The target is a toxin from Methylococcales, possibly a single domain of it.

Target sequence: MQIKKTVLADEDLVDIYLYGSQNFGQSQAERYFAEINQAFSFLAVNPWVANERPEFVPPARIHPHGKHLIVYTVEDDFLLIVRVLHQRMDIKQHI

Starting nanobody, numbered sequentially rather than by an antibody scheme: DVQLVESGGGLVQPGGSLRLSCAASESLSGIYLIAWYRQGPGEQRELVAVIFKNGITKYADSVKGRFTISRDNAKNMVYLLMSNLRPEDTAVYYCNRFPEEPWGQGTQVTVSS

Computed backbone of the complex, before any changes:
Amino acid sequence: MQIKKTVLADEDLVDIYLYGSQNFGQSQAERYFAEINQAFSFLAVNPWVANERPEFVPPARIHPHGKHLIVYTVEDDFLLIVRVLHQRMDIKQHI
Amino acid sequence: DVQLVESGGGLVQPGGSLRLSCAASESLSGIYLIAWYRQGPGEQRELVAVIFKNGITKYADSVKGRFTISRDNAKNMVYLLMSNLRPEDTAVYYCNRFPEEPWGQGTQVTVSS
Repeated sequence: MQIKKTVLADEDLVDIYLYGSQNFGQSQAERYFAEINQAFSFLAVNPWVANERPEFVPPARIHPHGKHLIVYTVEDDFLLIVRVLHQRMDIKQHI
Repeated sequence: DVQLVESGGGLVQPGGSLRLSCAASESLSGIYLIAWYRQGPGEQRELVAVIFKNGITKYADSVKGRFTISRDNAKNMVYLLMSNLRPEDTAVYYCNRFPEEPWGQGTQVTVSS
């Protein structure tokens, strides 16, 4: 399944990379970023591992990785990464 | 595929300024994120600055306030204006689409006292 990302998801990823580099060092930031991308690939193969959450409009699926929550939807022929939010953020306020 | 070619590097004294250029082979209007990276001697790659299609910019703390990234979609150019340069800014600088690998030739910036 092809992976696509929203504009805001790409901004989230840049922020995560910069935050990690600044606070934990370049090697750890790159490793964590690679792990997030591996999680995207896992979801592209296993898109149904998280249940759809109807409390969101539109409904979305949430997969945890590390300190972040991957918010995604399954479209007809692609996986859409909607956001990558820190686990302490209020998801409804950021979707 | 769009090719991105770096230029404008050189030797500069500490406190000096230098503008790097990143020339795209095709229109930038279809490219959402362009980044400058650098790699110093014996160091790992570092993301330095990112510019979004809508003009939003983000910077590493190490260069914030000294470096400015900009894009000119009409000319298919991205620039990195580097000011108040320090010896630790010595590196090969690369531009590429974020988060793609920046494996062009790069442009060498050397800041020496």

All structures and effects described here are predictions from a structural model, and none has been checked by measurement.

Round 1 makes two swaps in the nanobody, Y32F/P99Y. In the starting design, Y32 in CDR1 rests against target V7, and P99 in CDR3 against target F33. The variant's predicted interaction loses strength against the start, which remains the current lead. The model cannot place the variant reliably, so its contacts are unknown. Tyrosine may be too bulky at position 99, but its effect cannot be separated from the loss of the hydroxyl at 32.

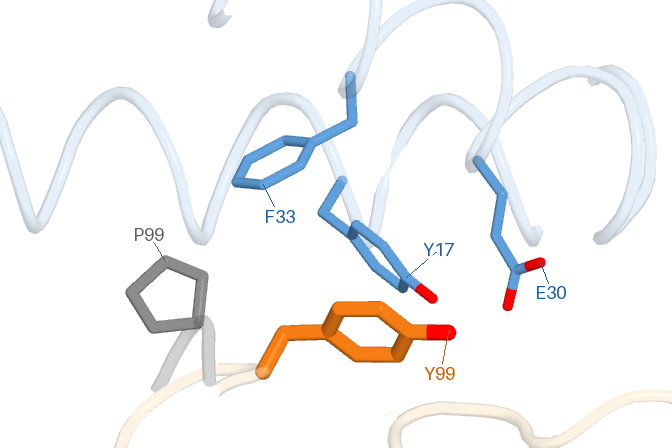
P99Y beside target Y17, E30 and F33, with the variant overlaid on the earlier pose, the old side chain in gray, the new one in orange and target residues in blue. Throughout, dashed lines are the polar contacts of just the one model drawn; the text goes by what most predictions agree on, which may be fewer bonds.

Round 2 tries Y32F/V50T, changing the ring that meets target V7 and the CDR2 valine that meets target V14. With these swaps, binding is predicted to stay about flat, and neither is kept. The nanobody adopts a different pose, with F32 against target Y17, E30 and F33, while its T50 only grazes target V14. The new aromatic contacts may make up for those given up.

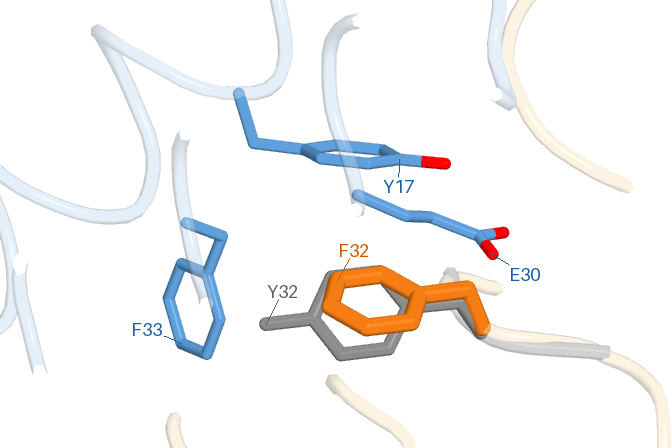
Y32F with target Y17, E30 and F33, the earlier binder overlaid on the variant's pose.

Round 3 is V50M alone, replacing the short, branched side chain on target V14 with a longer, flexible one. Computed affinity stands below that of the current lead. No dependable pose emerges. Both residues are hydrophobic, so the likely difficulty is fitting the extra length into this spot.

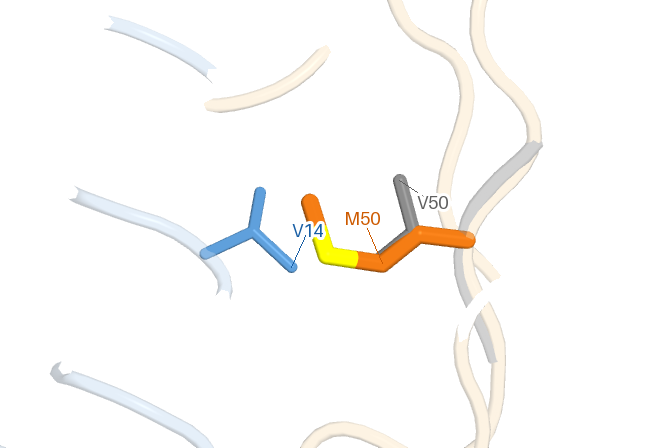
V50M beside target V14, overlaid on the earlier pose.

Round 4 changes CDR2 with F52V/K58Y. Binder F52 lies against target E11 and V14, while binder K58 touches target V14 and D15 and forms a salt bridge with the latter. The pair is expected to weaken binding. The variant's placement is uncertain, but it gives up both a broad ring and a positive charge facing an acidic patch, and either loss could be responsible.

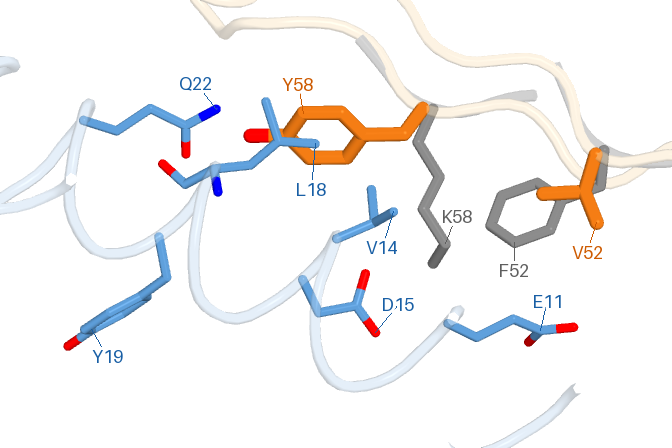
F52V/K58Y with target E11, V14, D15, L18, Y19 and Q22, overlaid on the earlier pose.

Round 5 tries Y59L/F98M. Y59 in CDR2 only brushes target L18 and Q22, whereas F98 in CDR3 sits against target V14 and F33. The modelled interaction loses strength against the current lead, and the model settles on no clear pose. Methionine may cover this hydrophobic patch less well than a ring does, although the swap at 59 could also contribute.

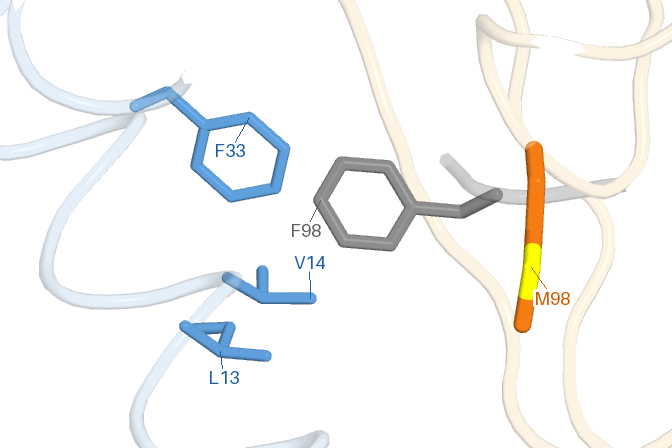
F98M with target L13, V14 and F33, overlaid on the earlier pose.

Round 6 is Y32N, putting a small amide in place of the CDR1 ring on target V7. With this swap, binding is predicted to go up, and the variant becomes the current lead. Binder N32 hydrogen-bonds to target D10. Elsewhere, binder F52 gains contact with target D10, and binder K58 with target E11. Removing the bulky ring may let the nanobody settle better against the helix, so the new hydrogen bond need not be the cause.

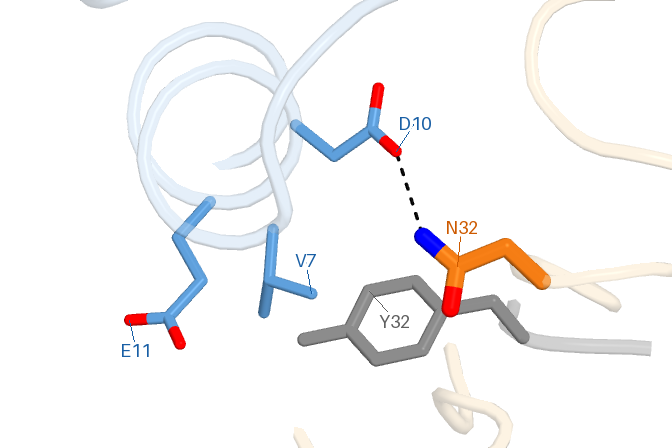
Y32N with target V7, D10 and E11.

Round 7 applies L33H/K58Q. L33 in CDR1 leans on target D10, and binder K58 now runs along target E11, V14 and D15, keeping its salt bridge. Predicted affinity stands far below that of the current lead. There is no trustworthy pose to inspect. Neutral glutamine cannot form a salt bridge, which is one plausible cost, and histidine may also be a poor substitute for leucine.

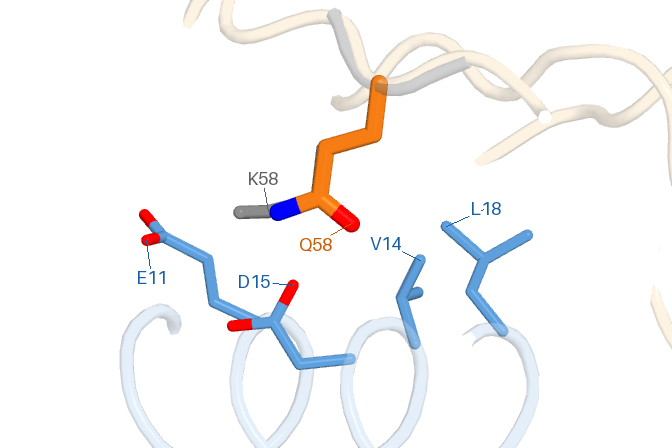
K58Q with target E11, V14, D15 and L18, overlaid on the earlier pose.

Round 8 makes the CDR2 swaps V50L/Y59H, where the valine contacts target V14 and the tyrosine just reaches target L18. These are expected to weaken binding greatly, and the variant's contacts cannot be assigned with confidence. Crowding at position 50 would agree with the methionine result, though Y59H may share the blame.

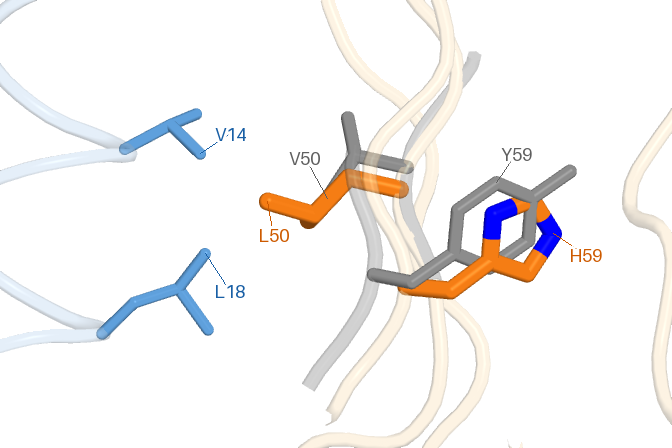
V50L/Y59H with target V14 and L18.

Round 9 tries N32H/F98I. Binder N32 hydrogen-bonds to target D10, and binder F98 nestles among target V14, Y17 and F33. The computed interaction loses a great deal of strength against the current lead, with no reliable pose. Isoleucine probably cannot span the same patch as phenylalanine, and histidine returns a ring to position 32, so either swap could matter.

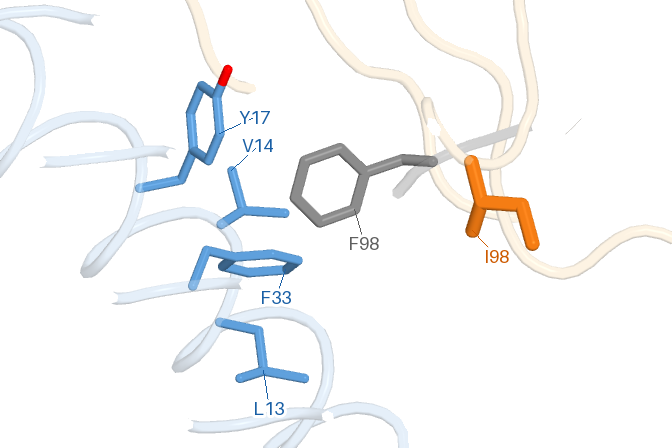
F98I with target L13, V14, Y17 and F33, overlaid on the earlier pose.

Round 10 is K58M alone, changing the lysine that lies along target E11 and V14 and pairs with target D15. With this swap, binding is predicted to go down sharply. The model finds no convincing placement. Methionine keeps much of lysine's length and its nonpolar character, which points to the positive charge as the feature this acidic stretch of helix needs.

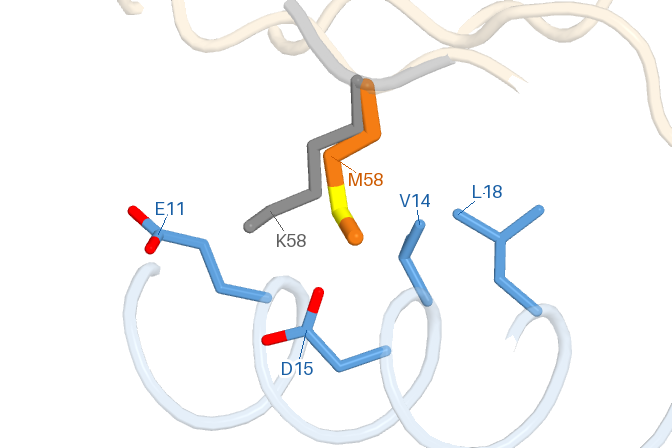
K58M with target E11, V14, D15 and L18, overlaid on the earlier pose.

Round 11 applies I56N/K58R in CDR2. The isoleucine hardly reaches target E11, while the lysine touches target E11 and V14 and bridges to target D15. Modelled affinity stands far above that of the current lead, and both swaps are carried forward. Binder N56 lies against target E11 and hydrogen-bonds to it, and binder R58 forms salt bridges with both target E11 and D15. Binder N32 and K53 also gain contact with target V7, and N32 bonds to the backbone of target K5. Arginine's broad charged group and the new amide both seem suited to these carboxylates, though their shares of the gain are unknown.

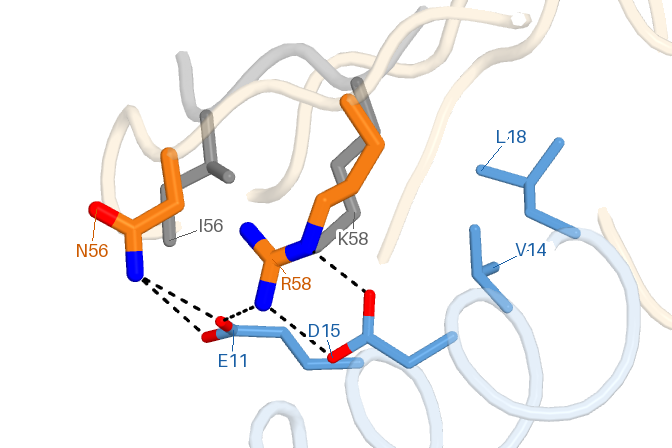
I56N/K58R with target E11, V14, D15 and L18.

Round 12 is F52L, at the CDR2 ring that covers target D10, E11 and V14. The swap is expected to weaken binding. Leucine reaches only target E11, binder N32 and K53 lose contact with target V7, and the bond from N32 to the target K5 backbone disappears. The ring's breadth probably helps seat the neighboring binder residues as well as covering the helix.

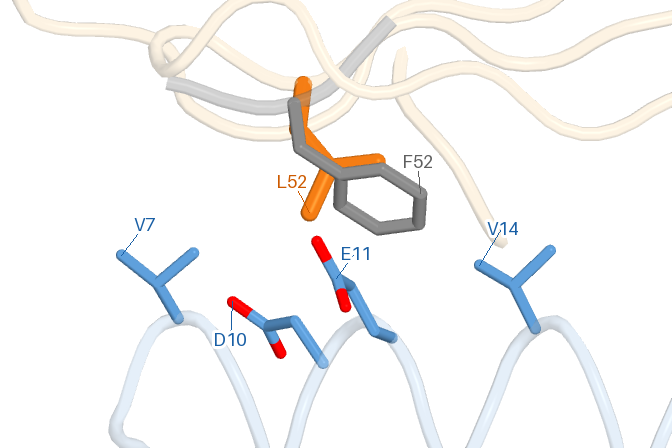
F52L with target V7, D10, E11 and V14.

Round 13 tries L33F/V50R, replacing the CDR1 leucine on target D10 and the CDR2 valine on target V14. The predicted interaction loses much of its strength against the current lead. In a shifted pose, binder F33 touches target D10, E11 and V14, binder R50 forms a salt bridge with target E11, and hydrogen bonds appear elsewhere. However, binder F52 comes away from target D10 and V14, and framework L47 from target Y17. The larger side chains seem to displace packing that is worth more than the contacts they add.

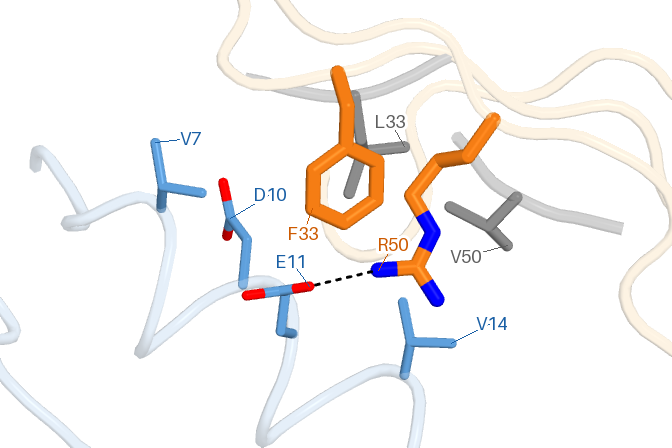
L33F/V50R with target V7, D10, E11 and V14.

Round 14 applies N56H/P99L. Binder N56 touches and hydrogen-bonds to target E11, while P99 in CDR3 by now only skims target K5. With these swaps, binding is predicted to go up, and the variant becomes the current lead. Binder H56 keeps the same contacts with target E11, and binder L99 rests on target Y17 and F33. Binder N32 adds packing against target D10 and a bond to the backbone of target T6. Leucine's cover of the aromatic patch is a plausible source of the gain, but histidine may contribute too.

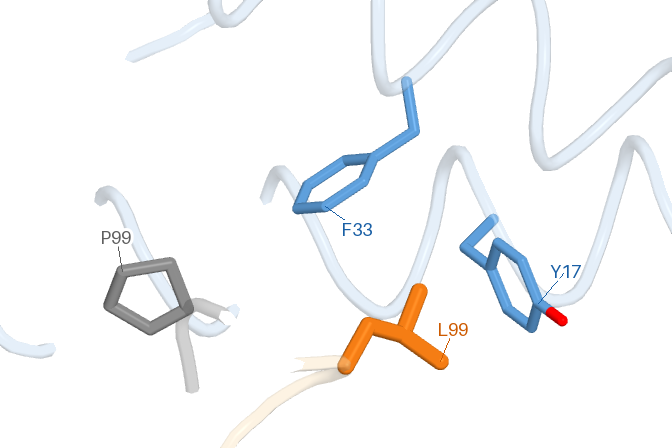
P99L with target Y17 and F33, the earlier binder overlaid on the variant's pose.

Round 15 is F52D, again changing the ring over target D10, E11 and V14. Computed affinity stands far below that of the current lead. The aspartate sits close to the like charge of target E11, and binder N32 loses its hold on target K5, T6 and V7. Binder L33 and R58 gain packing on target V14 and D15 respectively, but charge repulsion and the missing ring probably outweigh this.

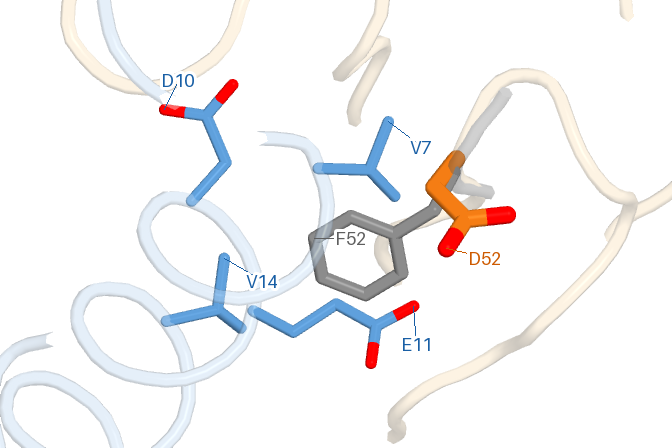
F52D with target V7, D10, E11 and V14.

Round 16 is N32G. This CDR1 asparagine touches target V7 and D10 and hydrogen-bonds to D10 and to the backbone of target K5 and T6. The swap is expected to leave binding about as it is, and the current lead stays. Glycine makes only a glancing contact with target D10, so the contacts do not explain the result. It suggests that the earlier gain at this position came mainly from removing tyrosine.

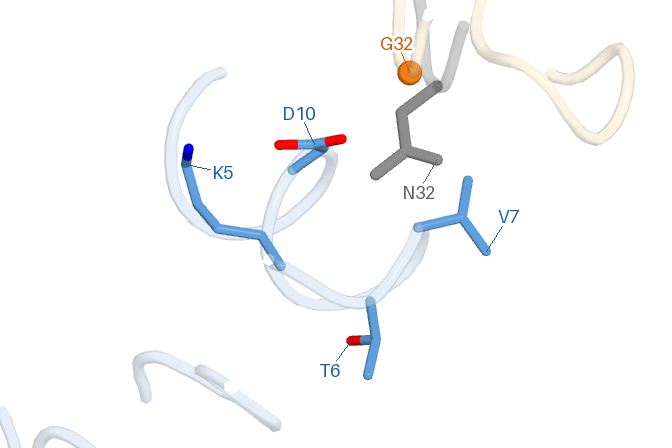
N32G with target K5, T6, V7 and D10.

The best design overall is the one from round 14. It carries Y32N/I56H/K58R/P99L relative to the starting nanobody and is predicted to bind far better, with a confidently modelled interface.

Final sequence: DVQLVESGGGLVQPGGSLRLSCAASESLSGINLIAWYRQGPGEQRELVAVIFKNGHTRYADSVKGRFTISRDNAKNMVYLLMSNLRPEDTAVYYCNRFLEEPWGQGTQVTVSS

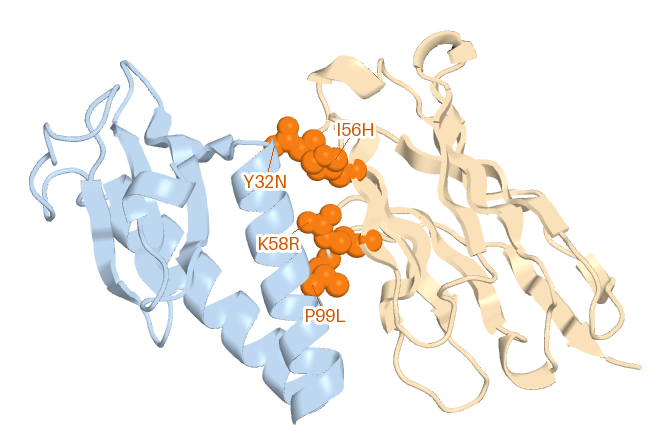
The whole final complex, with the target in pale blue, the binder in pale orange and the side chains that differ from the start as orange spheres.

The predictions favor a binder that covers target V14 with nonpolar side chains while pairing with the nearby acids, target E11 and D15. In CDR2, that means a compact residue at 50, a broad aromatic ring at 52 and a positive charge at 58, with the best results from arginine there alongside a hydrogen-bonding residue at 56. In CDR3, the favored combination is phenylalanine at 98 and leucine at 99 against target Y17 and F33, although neither position is tested alone. Framework L47 adds cover over target Y17 and L18. At binder position 32, small size appears to matter more than hydrogen bonding.

On the binder, the predictions argue against neutralizing position 58, shrinking the side chain at 52 and, especially, making 52 acidic. They also disfavor enlarging position 50, even in a variant where the larger side chain gains a salt bridge.